The chemical problem at this site was its mixture. A binder for this face of cytochrome b562 had to cover oily side chains and charged ones together, and the charges were of both signs, so neither a purely greasy surface nor a uniformly charged one would match it. The target, here from Spirabiliibacterium, belongs to a family of small helical proteins that carry heme. Every pose and every binding outcome below came from a structure prediction model; they are presumably reasonable guesses, and nothing was measured.

Target, cytochrome b562: MLLKNTMKTLFAAALLSASTQVLAHGQISHDMREIMQSTRQALRADDSQSFLSAIDSVIEAAKSSKAQTPHRLADQAPDSEAMQDYQHGMQEFIDTAEQAKRDAEQGKLDDAKAQVQKLYDLRDVYHPKYK

Starting binder, 63 residues: DEEDEDDEEIFFLLILFANAGIDKNIARKLVKAYREAKSDEEKDALFEEILRVIREYRRKKKK

Structure prediction before any mutation:
């Protein structure tokens, strides 16, 4: 009885994991685009409510990416060292965004924006393209 | 199209670099090496190495 329920649960989880890996190729890219757009919206917010709406979108997209496997790690086990490194790094990003959210909830909009600005400034490393 | 996907993955790694406190010059070199990789196997190896570098910096930052 218990083993049958465990097997059904593992089967459903395996199907979701496999579907997530197939979809993650496009979903992680979508999440990154969402993070970029919502980070910009947060920096442009002129009140805490607009900032909170934008930062919630950042957090939601980051959590979506954390739940997926980057295609470069697709042949790794879900609990592999490389996957744990990825998920820990994503959790640190989420923690930073959640701190910015708490600052804005306390009315500290400038402090909240300063945390988000650090993430946006990394665009300079990416932007000097390469060609 | 595959270059766009690589760029978005690299951008995500750059966010993780900043949170770990990795120097921008090191990040720039890693991004350059990733873009210059000629095969998916080289990109996979670099991706894993980049995650390892992030972990090492996190270990140092804890102190």
């Amino acid at each position: 009885m218990l083993l049958k329920n465990t097997m059904k649960t593992l089967f459903a989880a395996a199907l979701l994991s496999a579907s997530t890996q197939v979809l993650a190729h496009g979903q992680i890219s979508h999440d990154m685009r969402e993070i970029m757009q919502s980070t910009r919206q947060a920096l442009r917010a002129d009140d805490s409510q607009s900032f909170l709406s934008a930062i919630d979108s950042v957090i939601e997209a980051a959590k979506s990416s954390k739940a997926q496997t980057p295609h470069r790690l697709a042949d790794q086990a879900p609990d592999s060292e490389a996957m744990q490194d990825y998920q820990h790094g994503m959790q640190e990003f989420i923690d930073t965004a959640e701190q910015a959210k708490r600052d804005a909830e306390q009315g500290k909009l400038d402090d909240a924006k300063a945390q988000v600005q650090k993430l946006y400034d990394l665009r300079d490393v990416y932007h000097p393209k390469y060609k | 199209d595959e270059e766009d996907e690589d760029d978005e993955e690299i951008f995500f790694l750059l966010i993780l670099f900043a949170n770990a406190g990795i120097d921008k010059n090191i990040a720039r070199k890693l991004v350059k090496a990733y873009r210059e990789a000629k095969s998916d196997e080289e990109k996979d190896a670099l991706f894993e190495e980049i995650l390892r570098v992030i972990r090492e910096y996190r270990r140092k930052k804890k102190k």

On the target, the oily part of the site included M32, M36, F93, L122, V125 and Y126. Acids sat at E81, D85, E92, D121 and D124, while a loop from P70 to L73 brought in H71 and the positive R72. The binder was a bundle of three helices. Each variant was compared with the running best, and its swaps were carried forward only if it became the new running best. The starting binder had no placement on the target that could be trusted, so the contacts of its residues could not be read at first.

The first variant was F47I, in helix 3 of the binder. It exchanged an aromatic ring for a smaller, branched aliphatic chain; what F47 had touched was unknown. The result was a predicted loss, and F47 stayed. The variant's pose was no more readable than its parent's. The missing ring may have mattered, but no contact was available to show it.

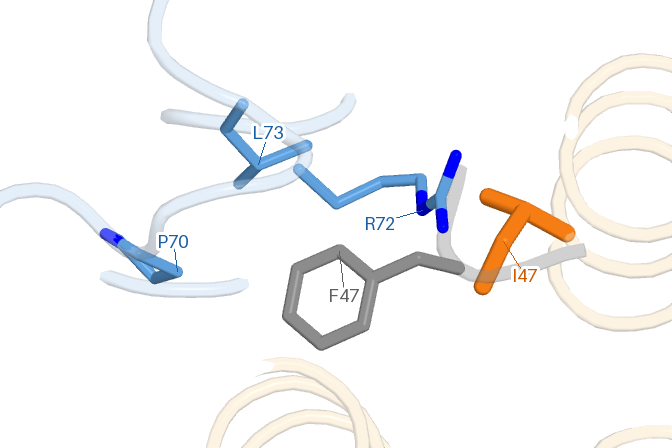
Close-up of the F47I swap in the binder, with the old side chain in gray, the new one in orange and target residues P70, R72 and L73 in blue. Here and below, any dashes link polar atoms that lie close in one sampled model; the text goes by what most predictions agree on, which may be fewer bonds.

Next came three swaps together: E8W and A18Y in helix 1, and K43Q in helix 3. Two of them added large aromatic side chains, and the third removed a positive charge. The old contacts were again unreadable. There was no predicted change, and none of the three was kept. In the variant's pose, W8 lay against I28, P70, L73 and Y86 of the target. Y18 reached F93, T96, K118, L119 and L122, with a hydrogen bond to the backbone of Q115, and Q43 made only light contact with R72. All that new aromatic surface brought no net benefit, and the contacts did not say why.

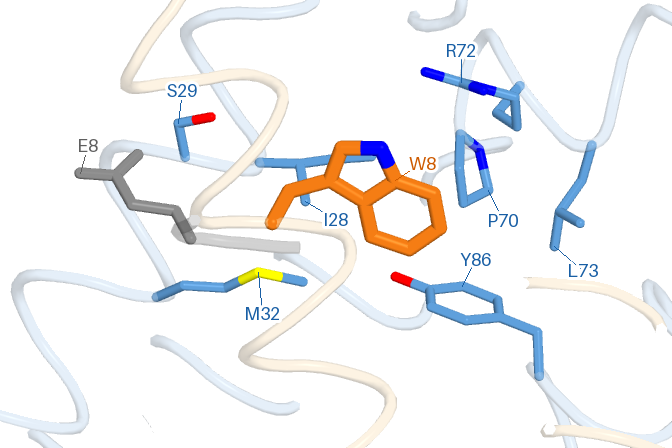
Close-up of the binder's E8W swap, with target residues I28, S29, M32, P70, R72, L73 and Y86.

The variant N19T changed one polar residue for another near the end of helix 1. N19 had no readable contacts. The outcome was no predicted change, so N19 remained. T19 could not be placed reliably either, which left nothing to explain the result.

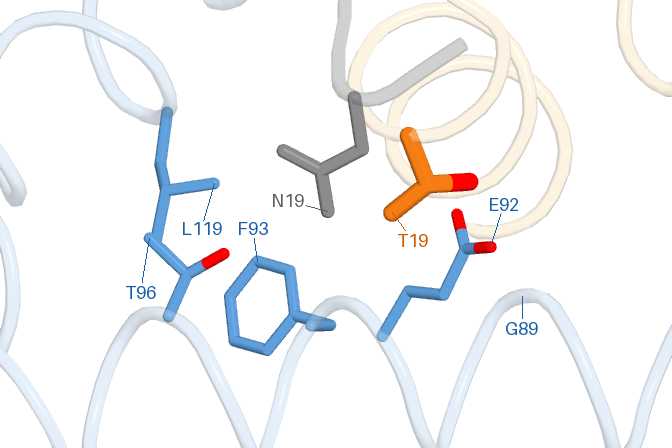
Close-up of the binder's N19T swap, with target residues G89, E92, F93, T96 and L119.

I15K, also in helix 1, put a long, positively charged chain where an oily one had been. The partners of I15 were not yet known. Again there was no predicted change, and the swap was dropped. With no trustworthy pose before or after, it was unclear whether K15 faced the target at all.

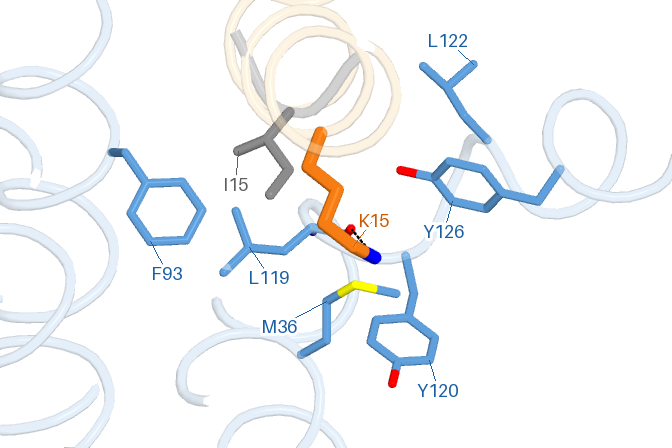
Close-up of the binder's I15K swap, with target residues M36, F93, L119, Y120, L122 and Y126.

The following variant paired F12A in helix 1 with D44S in helix 3. One swap cut a large aromatic down to a methyl group; the other replaced an acid with a small, neutral, polar residue. Neither old residue had readable contacts. This was a predicted gain, and both swaps joined the running best. The new contacts were slight: A12 grazed M32 and Y86, and S44 grazed R72. The bulk of F12 may have been a hindrance, but the two swaps were not separated.

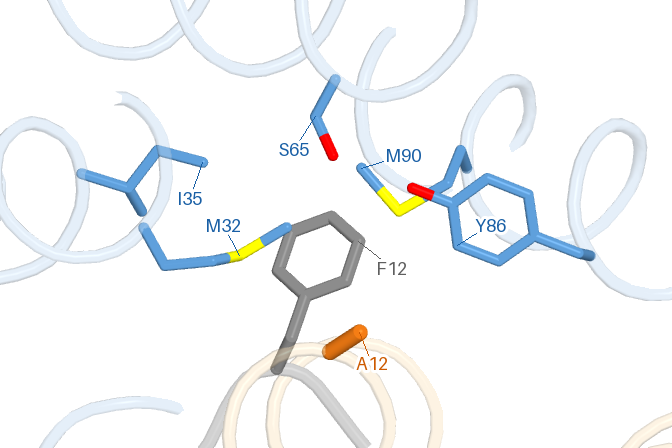
Close-up of the binder's F12A swap, with target residues M32, I35, S65, Y86 and M90.

With a pose now to work from, K61R was made near the end of helix 3. K61 had sat close to the target's K118, positive facing positive. The swap produced no predicted change and was not kept. R61 had no lasting contact with the target. Since arginine carries the same charge as lysine, a small effect at this edge was unsurprising.

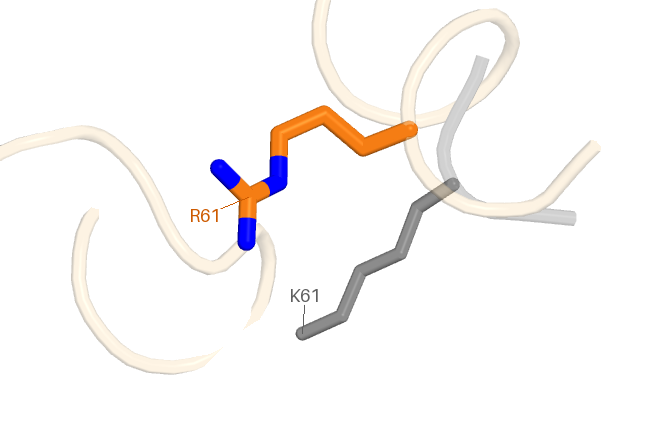
Close-up of the binder's K61R swap, the old binder laid onto the new pose, with no target residue close enough to be drawn.

D7E lengthened an acidic side chain in helix 1 by one carbon. D7 had both packed against the target's Y126 and hydrogen-bonded to it. The variant showed a predicted gain, and E7 was carried forward. E7 still packed against Y126, but the hydrogen bond was absent from this pose. The contacts therefore did not explain the improvement.

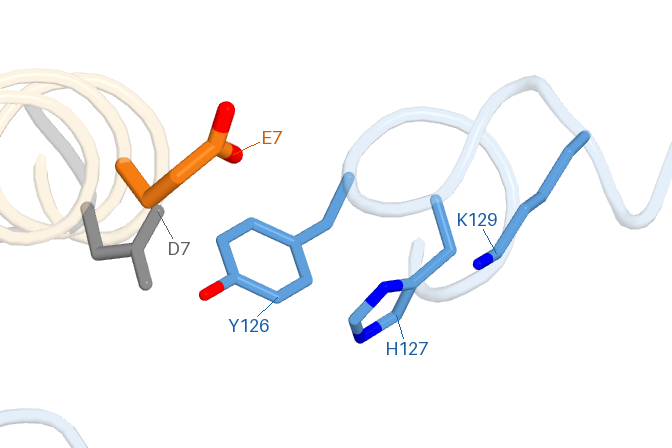
Close-up of the binder's D7E swap, with target residues Y126, H127 and K129.

Three swaps came next: L16I and N19A in helix 1, and K24R in helix 2. L16 had packed on G89 and M90. N19 had packed on F93 and hydrogen-bonded to T96 and to the backbone of E92. K24 had packed on L122, paired with the acid D124 and hydrogen-bonded to the backbone of D121. Together they gave a predicted gain, and all three were retained. I16 now met Y86 and G89, A19 lay on E92 and F93, and R24 kept both L122 and its salt bridge to D124. Several hydrogen bonds had gone, so a likely reason was the better match of a small nonpolar A19 to F93, though no variant isolated it.

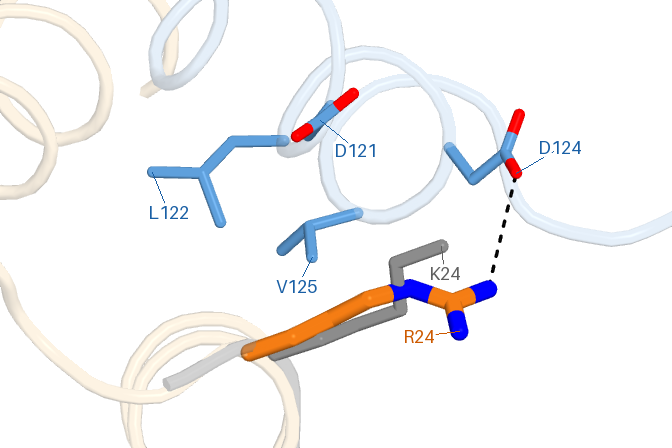
Close-up of the binder's K24R swap, with target residues D121, L122, D124 and V125.

L14M in helix 1 was then combined with V31E in helix 2. L14 had packed on V125 and Y126, and V31 on V125. The pair gave a large predicted loss, and the running best was unchanged. M14 kept Y126 but lost V125, while E31 now lay against Y126. R35 also lost its hydrogen bond to the backbone of Y126. Placing a charged acid in an oily patch probably hurt, but the share due to each swap was unknown.

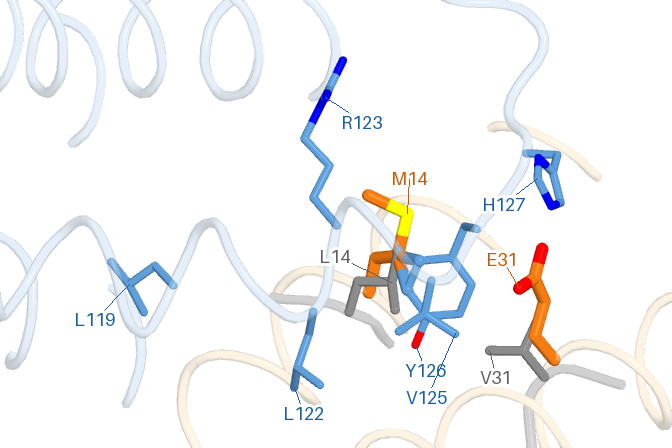
Close-up of the binder's L14M and V31E swaps, with target residues L119, L122, R123, V125, Y126 and H127.

D1S and K63Q altered the two ends of the binder, each replacing a charged residue with a neutral polar one. Neither D1 nor K63 had held any stable contact with the target. The variant brought a predicted gain, and both swaps were kept. S1 and Q63 did not touch the target either, so the interface offered no explanation.

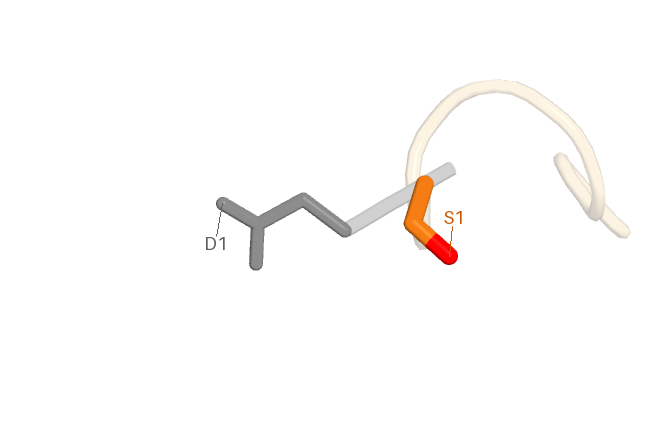
Close-up of the binder's D1S swap, the old binder laid onto the new pose, with no target residue close enough to be drawn.

L51I, in helix 3, exchanged two oily side chains of equal size. L51 had packed on D85 and Y86. There was no predicted change, and leucine stayed. I51 packed on the same two residues, which fits the result. Small rearrangements elsewhere, such as R55 moving from E81 to H88, made no overall difference.

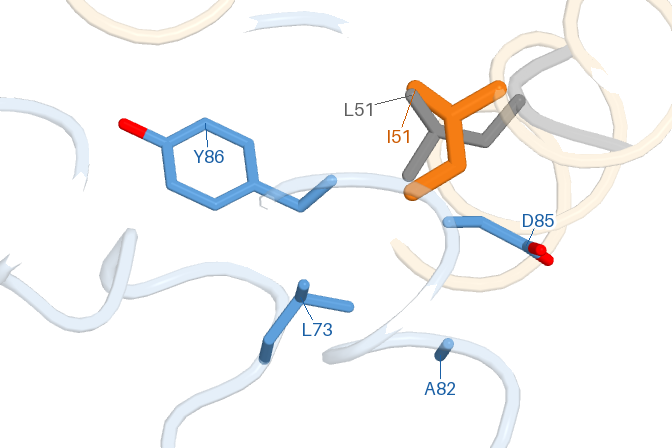
Close-up of the binder's L51I swap, with target residues L73, A82, D85 and Y86.

E8A in helix 1 was joined with K61R in helix 3. E8 had packed on S29, and K61 had no steady partner. The outcome was a predicted gain, and the running best took both. A8 now packed on I28 and M32 as well as S29, whereas R61 still touched nothing. Removing a charge beside two oily residues was a plausible cause. Nearby, E2 formed a salt bridge with R72, and D6 a hydrogen bond with H71.

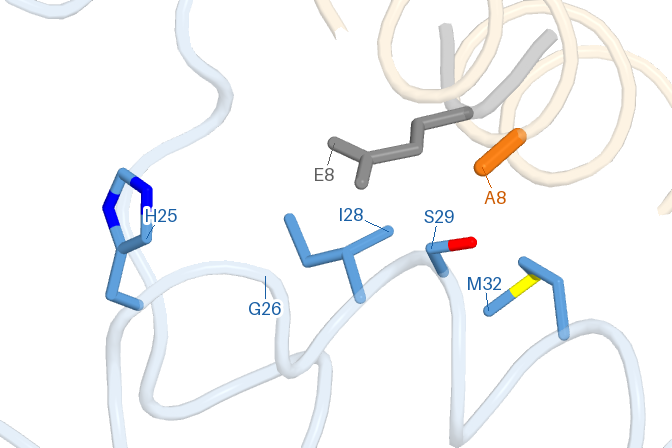
Close-up of the binder's E8A swap, with target residues H25, G26, I28, S29 and M32.

The next variant carried F11L and A12S in helix 1 and K43M in helix 3. F11 had packed on M32, M36 and Y126, A12 on M32, and K43 on R72. It suffered a large predicted loss, and all three swaps were discarded. L11, S12 and M43 kept exactly the same partners as the residues they replaced. The salt bridge from E2 to R72 and the hydrogen bond from D6 to H71 disappeared, but this did not reveal which swap was to blame. The lost ring at position 11 was one possible cause.

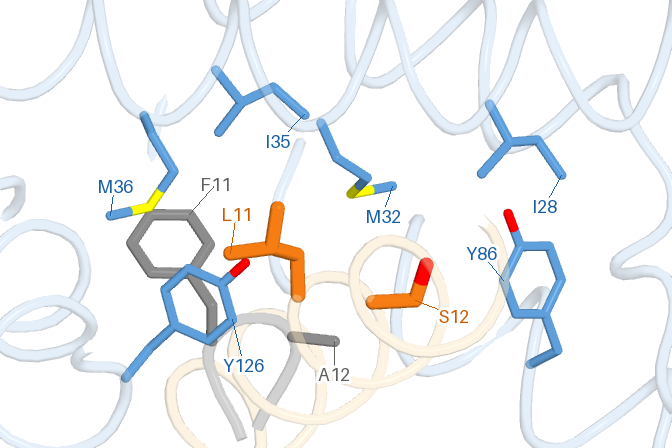
Close-up of the binder's F11L and A12S swaps, with target residues I28, M32, I35, M36, Y86 and Y126.

L14F in helix 1 and R55K in helix 3 followed. L14 had packed on V125 and Y126. R55 had packed on E81 and D85 and formed salt bridges with both. This was a predicted loss, and neither swap was adopted. F14 packed on L122 and Y126 but gave up V125. K55 kept both salt bridges without the packing. As with M14 earlier, losing V125 was a likely weakness, though R55K could have contributed.

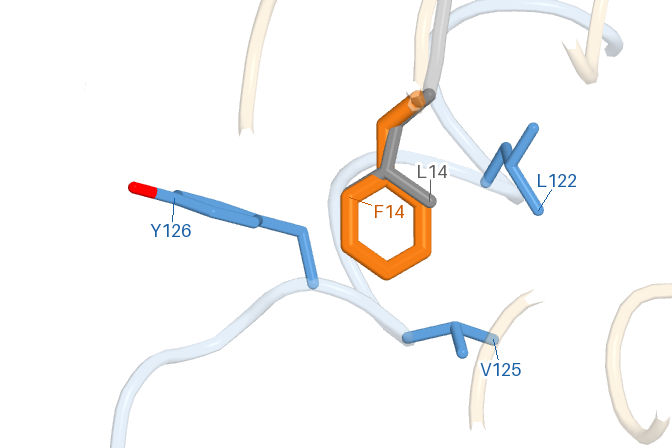
Close-up of the binder's L14F swap, with target residues L122, V125 and Y126.

E2V, at the start of helix 1, was paired with R55E in helix 3. E2 had hydrogen-bonded to H71 and formed a salt bridge with R72; R55 had its two acidic partners, E81 and D85. The variant took a large predicted loss, and the running best stood. V2 only brushed H71. E55 packed on D85 and H88 and gained a hydrogen bond to H88, but its negative charge now sat close to that of D85. This repulsion probably contributed, alongside the lost salt bridge at position 2.

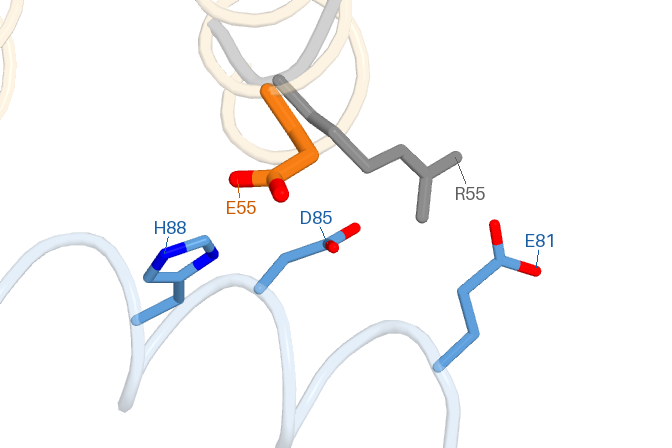
Close-up of the binder's R55E swap, with target residues E81, D85 and H88.

E9R in helix 1 and R24A in helix 2 changed charge at two separate places. E9 had packed on P70 and H71, and it hydrogen-bonded to the H71 side chain and to the backbone of H71 and R72. R24 had formed a salt bridge with D124. A large predicted loss followed, and both original residues stayed. The variant had no dependable pose, so its new contacts were unknown. The swaps took away an acid near R72 and a positive partner for D124, which may be why the placement failed.

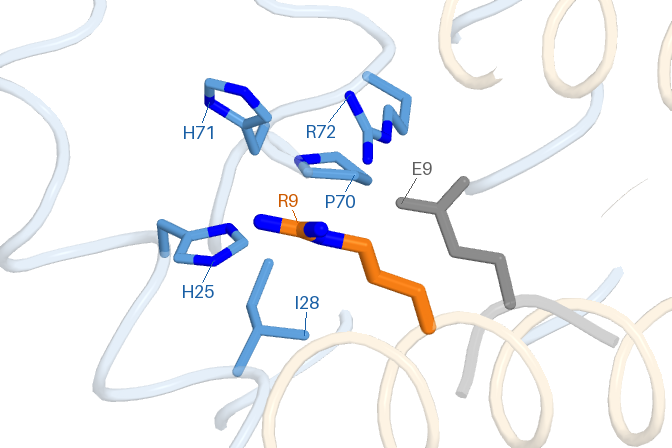
Close-up of the binder's E9R swap, with target residues H25, I28, P70, H71 and R72.

L14I and I15N changed neighboring residues in helix 1. L14 had packed on V125 and Y126, and I15 on M32, M90 and F93. The pair yielded a predicted gain and became the running best. I14 kept V125 and Y126 and added L122. N15 kept only F93 from the old set but hydrogen-bonded to R123. R28 also gained a salt bridge with D124. The fuller oily contact at position 14 was a likely help, though the benefit of each swap could not be separated.

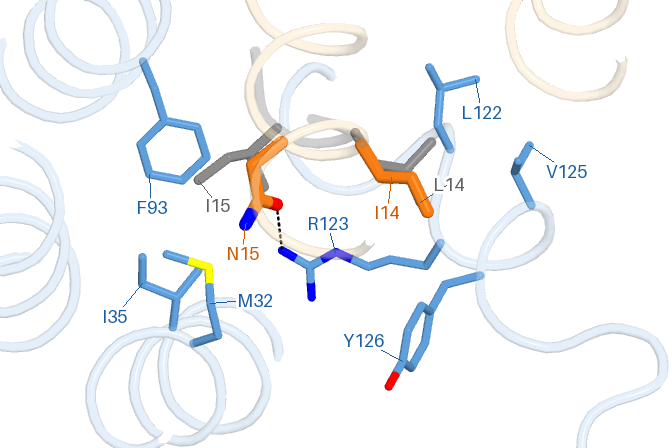
Close-up of the binder's L14I and I15N swaps, with target residues M32, I35, F93, L122, R123, V125 and Y126.

D6E in helix 1 was combined with L51Y in helix 3. D6 had formed a salt bridge with R72, and L51 had packed on D85 and Y86. The result was a large predicted loss, and both swaps were rejected. E6 kept the salt bridge, and Y51 kept both packing partners. However, E9 lost its hydrogen bond to H71, and S44 lost its own to the backbone of R72. The extra bulk of Y51 may have disturbed the fit, since the equally sized I51 had been tolerated.

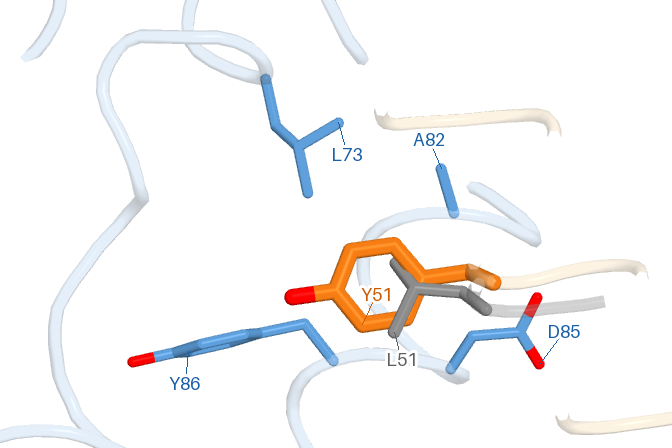
Close-up of the binder's L51Y swap, with target residues L73, A82, D85 and Y86.

The overall best was therefore the variant that brought in L14I and I15N, on top of the swaps kept before it. Against the starting binder it showed a large predicted gain, and its modelled interface was well defined.

Final binder: SEEDEDEAEIFALINIFAAAGIDRNIARKLVKAYREAKSDEEKSALFEEILRVIREYRRKRKQ

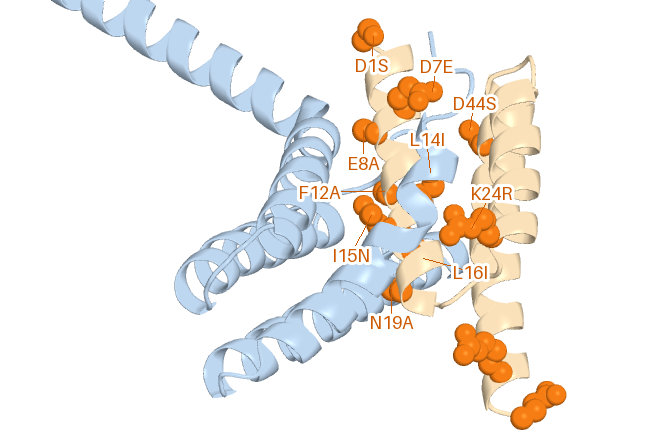
The whole final complex, with the target in pale blue, the binder in pale orange and the side chains that differ from the start as orange spheres.

The predictions favored an oily strip along helix 1, flanked by well-placed charges. F11 covered M32, M36 and Y126, and I14 covered L122, V125 and Y126. At position 14 a branched aliphatic chain that kept V125 did best, while methionine and phenylalanine both came with losses, each beside another swap. Small nonpolar residues suited positions 8, 12 and 19, near I28, M32 and F93. Position 15 accepted asparagine, which met F93 and R123. In helix 2, V31 gave V125 an oily partner, and an acid there is best avoided.

The charges needed opposite partners. D6, E9 and D40 served the loop around H71 and R72, R24 and R28 answered D124, and R55 answered E81 and D85. Reversing E9 or R55 came with large predicted losses, though always in company. In helix 3, F47 packed on P70, R72 and L73, and its replacement by isoleucine alone was a predicted loss. Position 51 took leucine or isoleucine equally well against D85 and Y86; tyrosine there looked risky.

Some lessons remain loose. D7E helped on its own without a visible reason, and the gain from changing both ends of the chain came without any contact to the target. For a new binder, the predictions favor keeping the oily strip snug, matching each charge to its opposite, and avoiding acids near D85 or V125 and extra bulk at position 51.